The binder covered a mostly helical face of a DUF2203 family protein from Actinomycetota. Charged side chains surrounded small hydrophobic patches on this surface, which extended onto a neighbouring strand and loop.

Target sequence: MRDPSADPRLYRVRHFTPAEANAELEHVRPLVERLVEHRRAHVAALARQEELEGRIRGNGGGIPPAVLAEATAAVEREARSLARTVDEIAEHGAEVKDLDEGLIDFPALHRGETVLLCWRLGEDEIRYWHRVADGFAGRRPVEELDDSASK

The starting design, a 78-residue minibinder: DRDERRLRRFLRLFRLLFEDFIREQRRRGRSSAEIRRKALRFFVVMYRAAKREFPDSDIPPREILREMLRIFREFLRR

A model of the two together, with the target as the first chain:
């Protein structure tokens, strides 16, 4: 029989208070800014690669093979930069939820249940949380968070 | 352990990127055959990125490939 208290995911998840998460946010915010920049660059690199392939398939003339190879390398570089930045954000305890809007979550406790403190790039601090199933649309103010349940 | 966590995060990233890519191709009205060709290229580029990000990992390259193929097939069902 599986003991829920022995679930590795439960133990290994660091939980944050709003104050702790906001302290991490000082370091995480510039990483999320870079994440969104790399996401935009990745989208642009894909669009460039698609444009070049369309020209080659339509006419084929005038585009050296190295130009498509360079565009493909740019897609790969931006994918690697995204992967590294996601890992850096995770080292601070946050999980990336949306690459375009720069949405991240920190695990927290509400009445003994794991919930998610929620921050989107452009917000000045973490002020909201939501249940795992509710997502961004179900955000509630941190004033409603009860992280004192385990006294 | 750490390598397993990094791989899970990479696979989540791949899933996010691939889902958005496929959704955009469908929104543009690309044929199924064209989507499959573009999806395969996207997959190959992402797999090369994974191999370069986990060069000294204890995780075998076949395991990385297997997990990425599971995601790939999920989004390209007929």

The binder's first helix lay across the target's Leu82, Ala83 and Leu99, and its second ran past the target's Glu53, Glu76 and Arg80. All structures and binding changes described here were computed by a model, and none was measured.

## Variant 1: V45R

Given V45R, predicted binding dropped sharply. Val45, in the binder's second helix, had rested against the target's Val75 and Glu76. Arginine might have paired with that glutamate, but the model found no reliable placement for the binder. A long, positive side chain may have been hard to accommodate there.

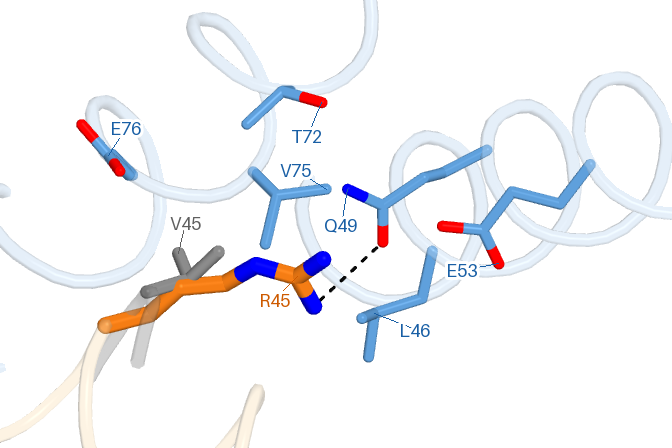
V45R near the target's Val75 and Glu76, with the old side chain gray, the new one orange and target residues blue. Throughout, dashed lines are the polar contacts of just the one model drawn; the description keeps to bonds found in a majority of the models.

## Variant 2: F42D

The F42D variant, built from the starting design, was predicted to be a far weaker binder. Phe42, in the second helix, had lain against the target's His42 and Leu46, and with aspartate the binding arrangement became uncertain. Burying a charge beside leucine costs favorable interactions with water, which may explain the loss.

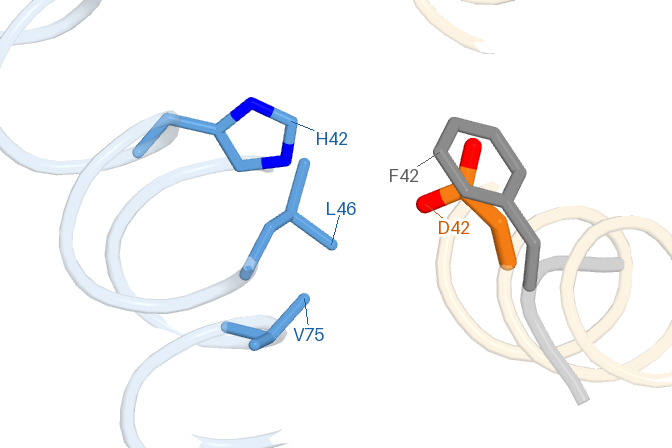
F42D beside the target's His42, Leu46 and Val75.

## Variant 3: R30K

R30K yielded a binder predicted to grip the target about as firmly as before. Arg30, in the loop between the first two helices, had formed a salt bridge with the target's Glu50. Lysine kept the charge but made no lasting contact, suggesting that this bridge was dispensable.

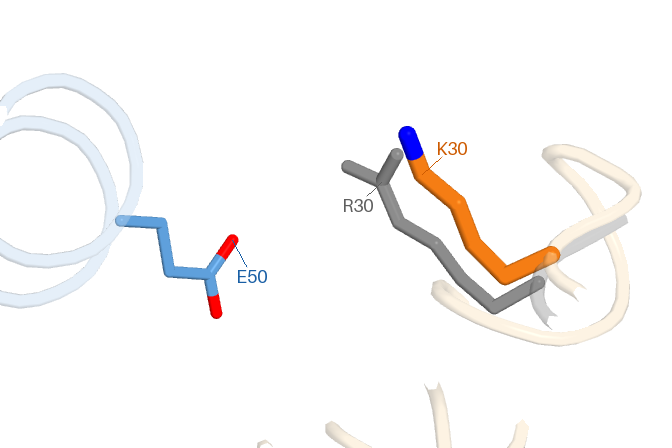
R30K with the target's Glu50.

## Variant 4: K38R

Upon K38R, the complex was predicted to form far less readily. Lys38, in the second helix, had paired with the target's Glu53. Arginine is also positive, with a broader tip, yet the binder could no longer be placed with confidence. The contacts did not explain so large a loss, and the starting design remained the best.

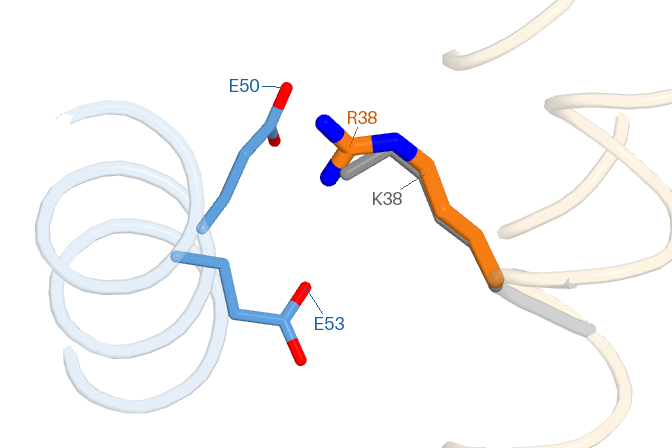
K38R, laid onto the earlier design's pose, near the target's Glu50 and Glu53.

## Variant 5: R41Q+V45S+R52E

With R41Q+V45S+R52E, predicted binding rose greatly, and this became the best design so far. All three changes lay in the second helix. Gln41 gave up arginine's hydrogen bond to the target's Gln49 and salt bridge to its Glu53, while Ser45 only brushed the target's Val75 and Glu76.

Arg52 had paired with the target's Glu76 but also sat close to its positive Arg80. Glu52 lay against Arg80 with the opposite charge. Relief of repulsion was a plausible benefit, although no single change could be credited.

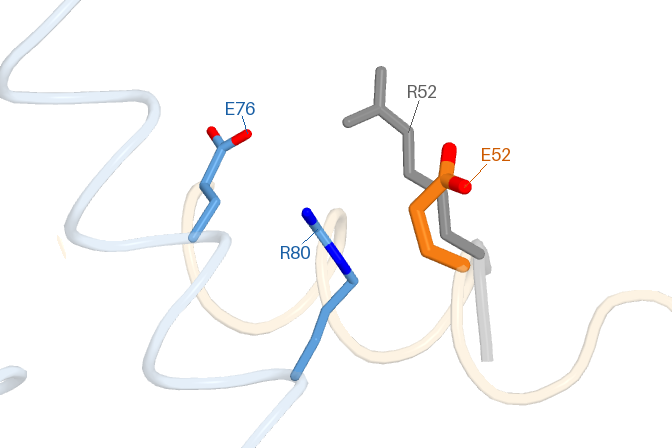
R52E beside the target's Glu76 and Arg80.

## Variant 6: R12E+Q41K+A49Q

Built from that new design, R12E+Q41K+A49Q was predicted to be neither stronger nor weaker, and was set aside. Glu12, in the first helix, lost arginine's bridge to the target's Glu95, and Lys41 found no steady partner. Gln49, in the second helix, added a hydrogen bond to the backbone of the target's Ala79. Gains and losses may have cancelled, or each may have mattered little.

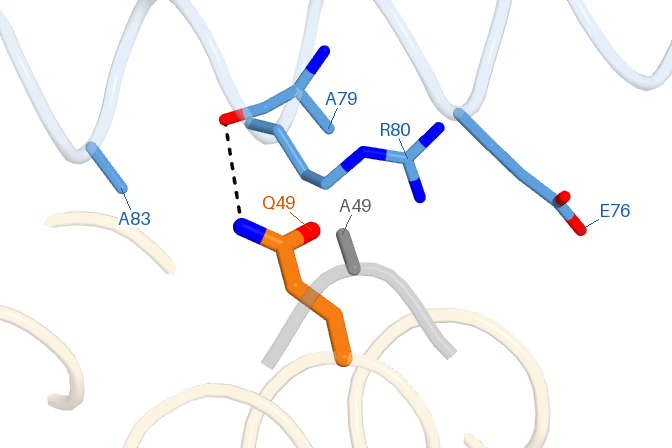
A49Q among the target's Glu76, Ala79, Arg80 and Ala83.

## Variant 7: L16M

L16M yielded a binder predicted to grip more firmly, and the change was kept. In the best design so far, Leu16 of the first helix had no longer held a steady contact with the target. Methionine settled against the target's Leu99. Its longer, flexible side chain probably reached this hydrophobic loop residue more easily.

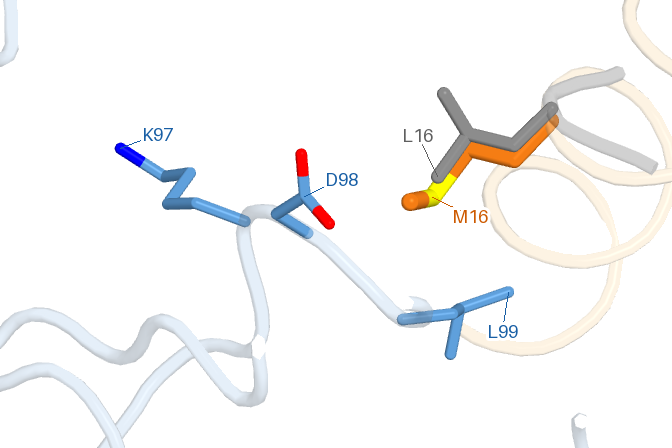
L16M near the target's Lys97, Asp98 and Leu99.

## Variant 8: A49V

Upon A49V, the modelled complex formed more readily, making this the best design so far. Ala49 had only grazed the target's Glu76, Ala79 and Arg80, whereas valine packed against them. Even charged residues offer hydrophobic surface along their stems, and valine's extra methyl groups appeared to fill a shallow gap there.

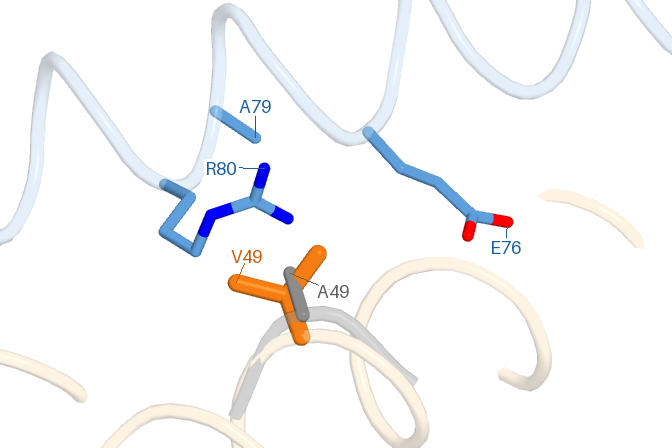
A49V against the target's Glu76, Ala79 and Arg80.

## Variant 9: R12E

Given R12E alone, predicted binding stayed level. The binder again lost its salt bridge to the target's Glu95, while Met16 picked up contact with the target's Lys97. Since even reversing the charge was tolerated, the bridge probably contributed little, as is common for ion pairs exposed to water.

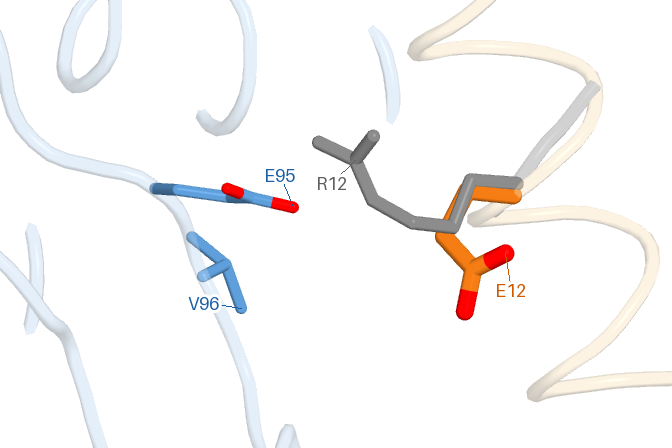
R12E near the target's Glu95 and Val96.

## Variant 10: V49W

The V49W variant was predicted to be far weaker than the best design so far. Tryptophan touched the target's Arg80 and Ala83 but abandoned valine's contacts with Glu76 and Ala79. The binder's Phe10 also lost its hold on the target's Ala83. The large ring system probably overfilled the gap and disturbed the packing nearby, so valine stayed.

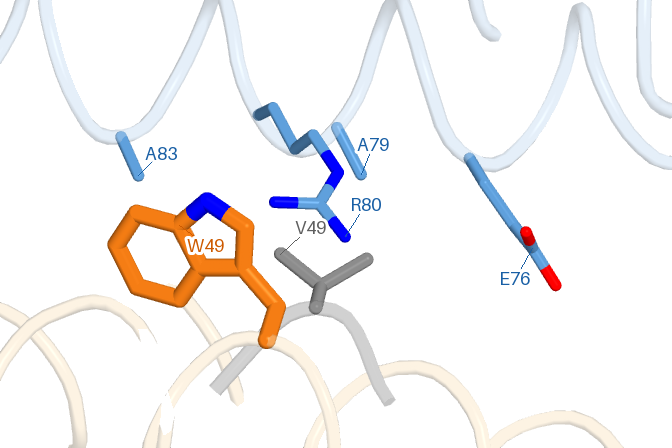
V49W among the target's Glu76, Ala79, Arg80 and Ala83.

## Variant 11: R12M

R12M yielded a binder expected to grip just as firmly. Methionine only skimmed the target's Glu95, where arginine had both packed and formed a salt bridge. An uncharged chain thus seemed to serve as well as either charge.

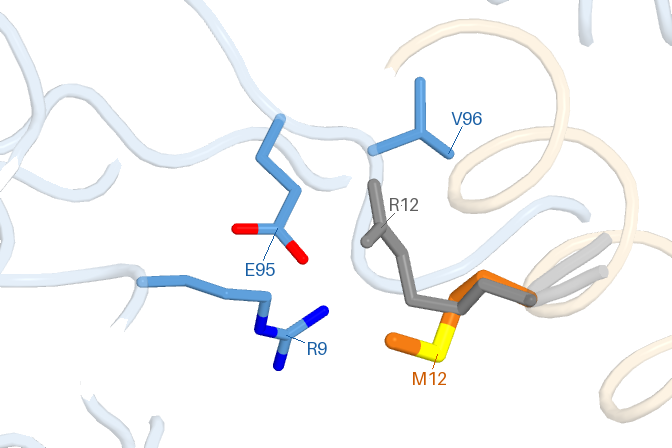
R12M near the target's Arg9, Glu95 and Val96.

## Variant 12: K38M

Upon K38M, the complex was predicted to form about as readily. Lys38 had by then been bridging the target's Glu50 and Glu53 while sitting near its positive Arg57. Methionine simply rested on Glu50. Losing attraction and repulsion together may have balanced out, and the result suggested that this position did not require a charge.

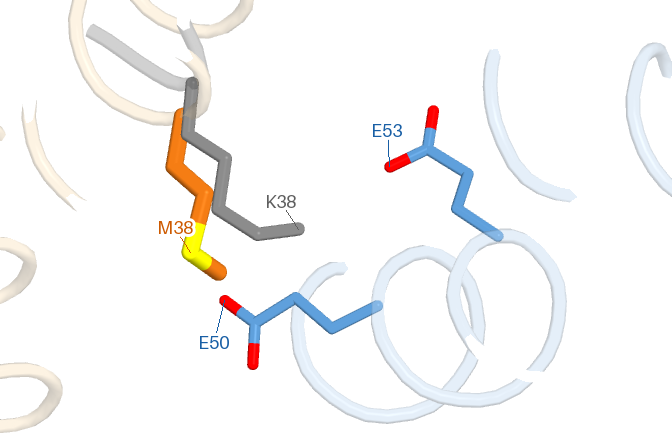
K38M beside the target's Glu50 and Glu53.

## Variant 13: E34D+F42N+E52Y

With E34D+F42N+E52Y, all in the second helix, predicted binding held steady. The shorter Asp34 lost a bridge to the target's Arg57, and Asn42 lost the ring's packing on the target's His42 and Leu46. Tyr52 stayed against the target's Arg80, without the salt bridge that Glu52 had by then formed.

Tolerance of neutral asparagine hinted that the earlier aspartate had suffered from its charge, although the surrounding sequence differed too.

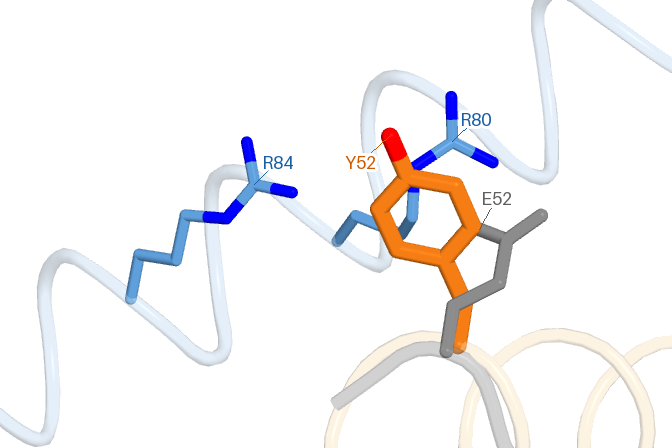
E52Y beside the target's Arg80 and Arg84.

## Variant 14: M16W

The M16W variant was predicted to be neither stronger nor weaker than the best design so far. Tryptophan kept the contact with the target's Leu99 and exchanged its Asp98 for Arg39. This site apparently had room for bulk, provided the side chain reached Leu99, but the extra size earned nothing.

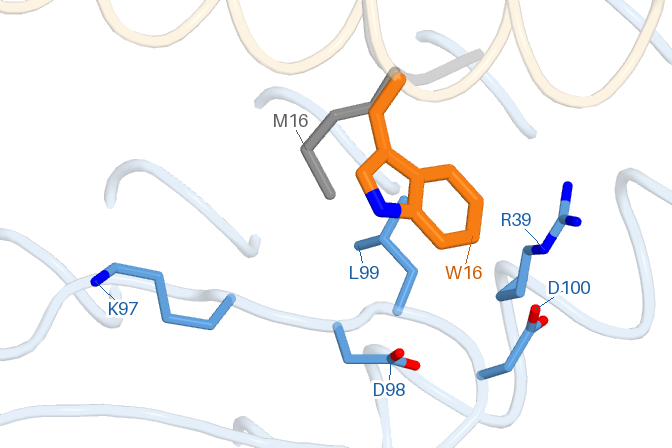
M16W among the target's Arg39, Lys97, Asp98, Leu99 and Asp100.

## Variant 15: R12F

R12F yielded a binder with about the same predicted grip. Phenylalanine gave up the bridge to the target's Glu95 and made only glancing contact with its Val96 and Lys97. The strand seemed to offer no pocket for an aromatic ring.

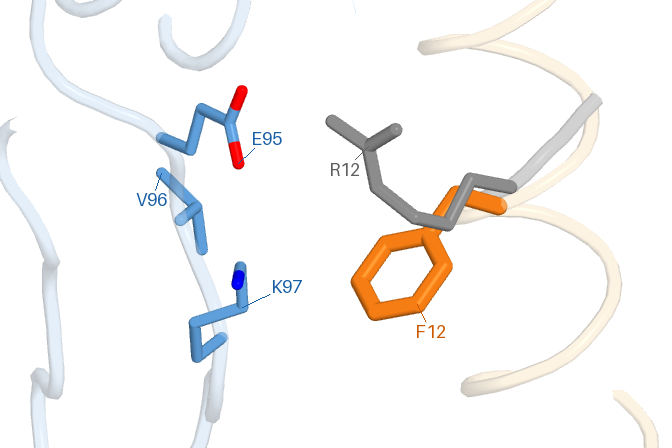
R12F near the target's Glu95, Val96 and Lys97.

## Variant 16: R9V+R12D+Q41I

Upon R9V+R12D+Q41I, the modelled complex formed as readily as before. In the first helix, Val9 kept arginine's packing on the target's Val86 and Ala90 but lost its bridge to Asp87. The binder's Arg5 paired with the target's Asp87 and Glu91, perhaps compensating. Asp12 sat near the target's like-charged Glu95, and Ile41 made no lasting contact.

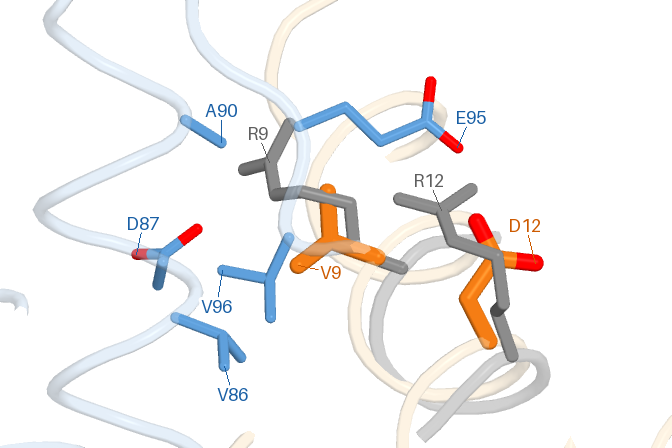
R9V and R12D near the target's Val86, Asp87, Ala90, Glu95 and Val96.

## Variant 17: R8L+R9I+S45H

Given R8L+R9I+S45H, predicted binding stayed level. Position 8, in the first helix, had no steady target contact with either side chain, and Ile9 preserved the packing on the target's Val86 and Ala90. His45 kept the hydrogen bond that serine had by then formed with the target's Glu76, and also reached its Gln49 and Val75. Other contacts were lost, including Lys38's bridge to the target's Glu53, and the new ones brought no net gain.

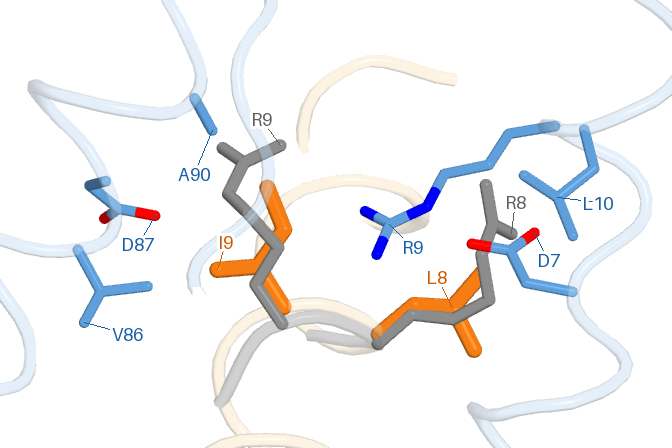
R9I and R8L, with the target's Val86, Asp87 and Ala90 among the residues drawn.

## Variant 18: F10Y

The F10Y variant was predicted to match the best design so far. Both rings, at this position in the first helix, rested on the target's Ala83. Tyrosine's hydroxyl found no partner on the target and apparently did no harm.

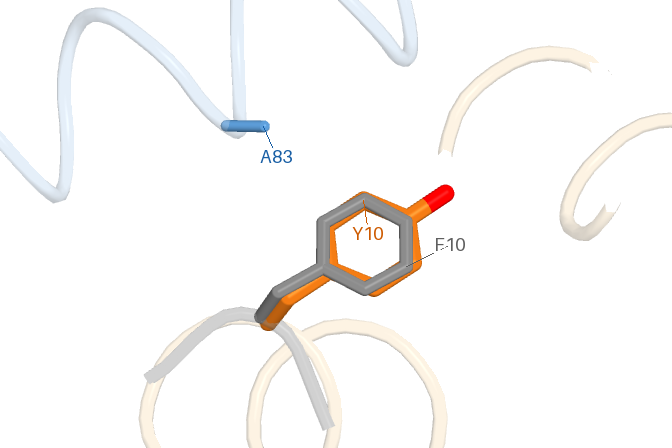
F10Y against the target's Ala83.

## Variant 19: R28F

R28F yielded a binder expected to grip about as firmly. Arg28, late in the first helix, had bridged to the target's Glu50, whereas phenylalanine made no consistent contact. The binder's Arg30 and Lys38 also served that glutamate, which may have made any one bridge expendable.

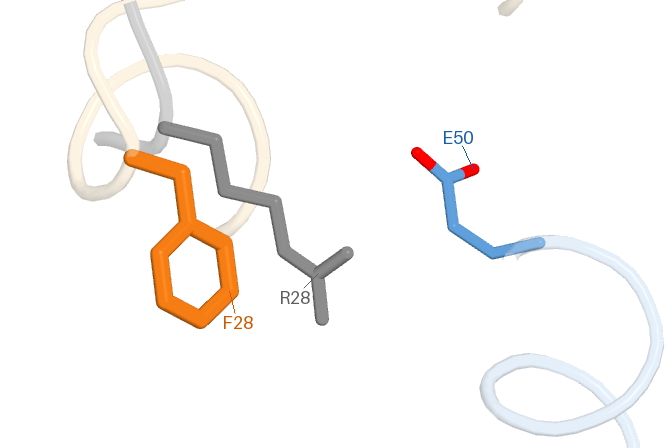
R28F with the target's Glu50.

## What the predictions favored

The best design overall was variant 8, carrying L16M+R41Q+V45S+A49V+R52E. It had a confidently modelled interface and was predicted to bind far better than the start.

Final sequence: DRDERRLRRFLRLFRMLFEDFIREQRRRGRSSAEIRRKALQFFVSMYRVAKEEFPDSDIPPREILREMLRIFREFLRR

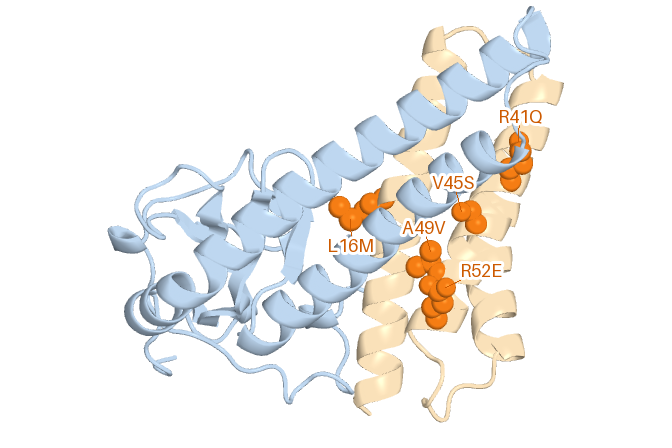
The final complex, with the target pale blue, the binder pale orange and side chains that differ from the start as orange spheres.

The predictions favored hydrophobic side chains sized to their sites. Binder position 49 did best with a compact valine against the target's Glu76, Ala79 and Arg80, while position 16 suited methionine or tryptophan reaching the target's Leu99. The binder's Leu13 and Leu17 covered the target's Leu82 and Leu99 but were never varied, and either ring tried at position 10 served against the target's Ala83.

Along the second helix, the largest predicted gain came with Gln41, Ser45 and Glu52 together. The contacts suggested a hydrogen-bonding side chain at 45 for the target's Glu76, and no positive charge at 52 beside its Arg80. Salt bridges from binder positions 9, 12, 28, 30 and 38 appeared individually replaceable. The changes the predictions argued against were arginine at 38 or 45, aspartate at 42 and tryptophan at 49.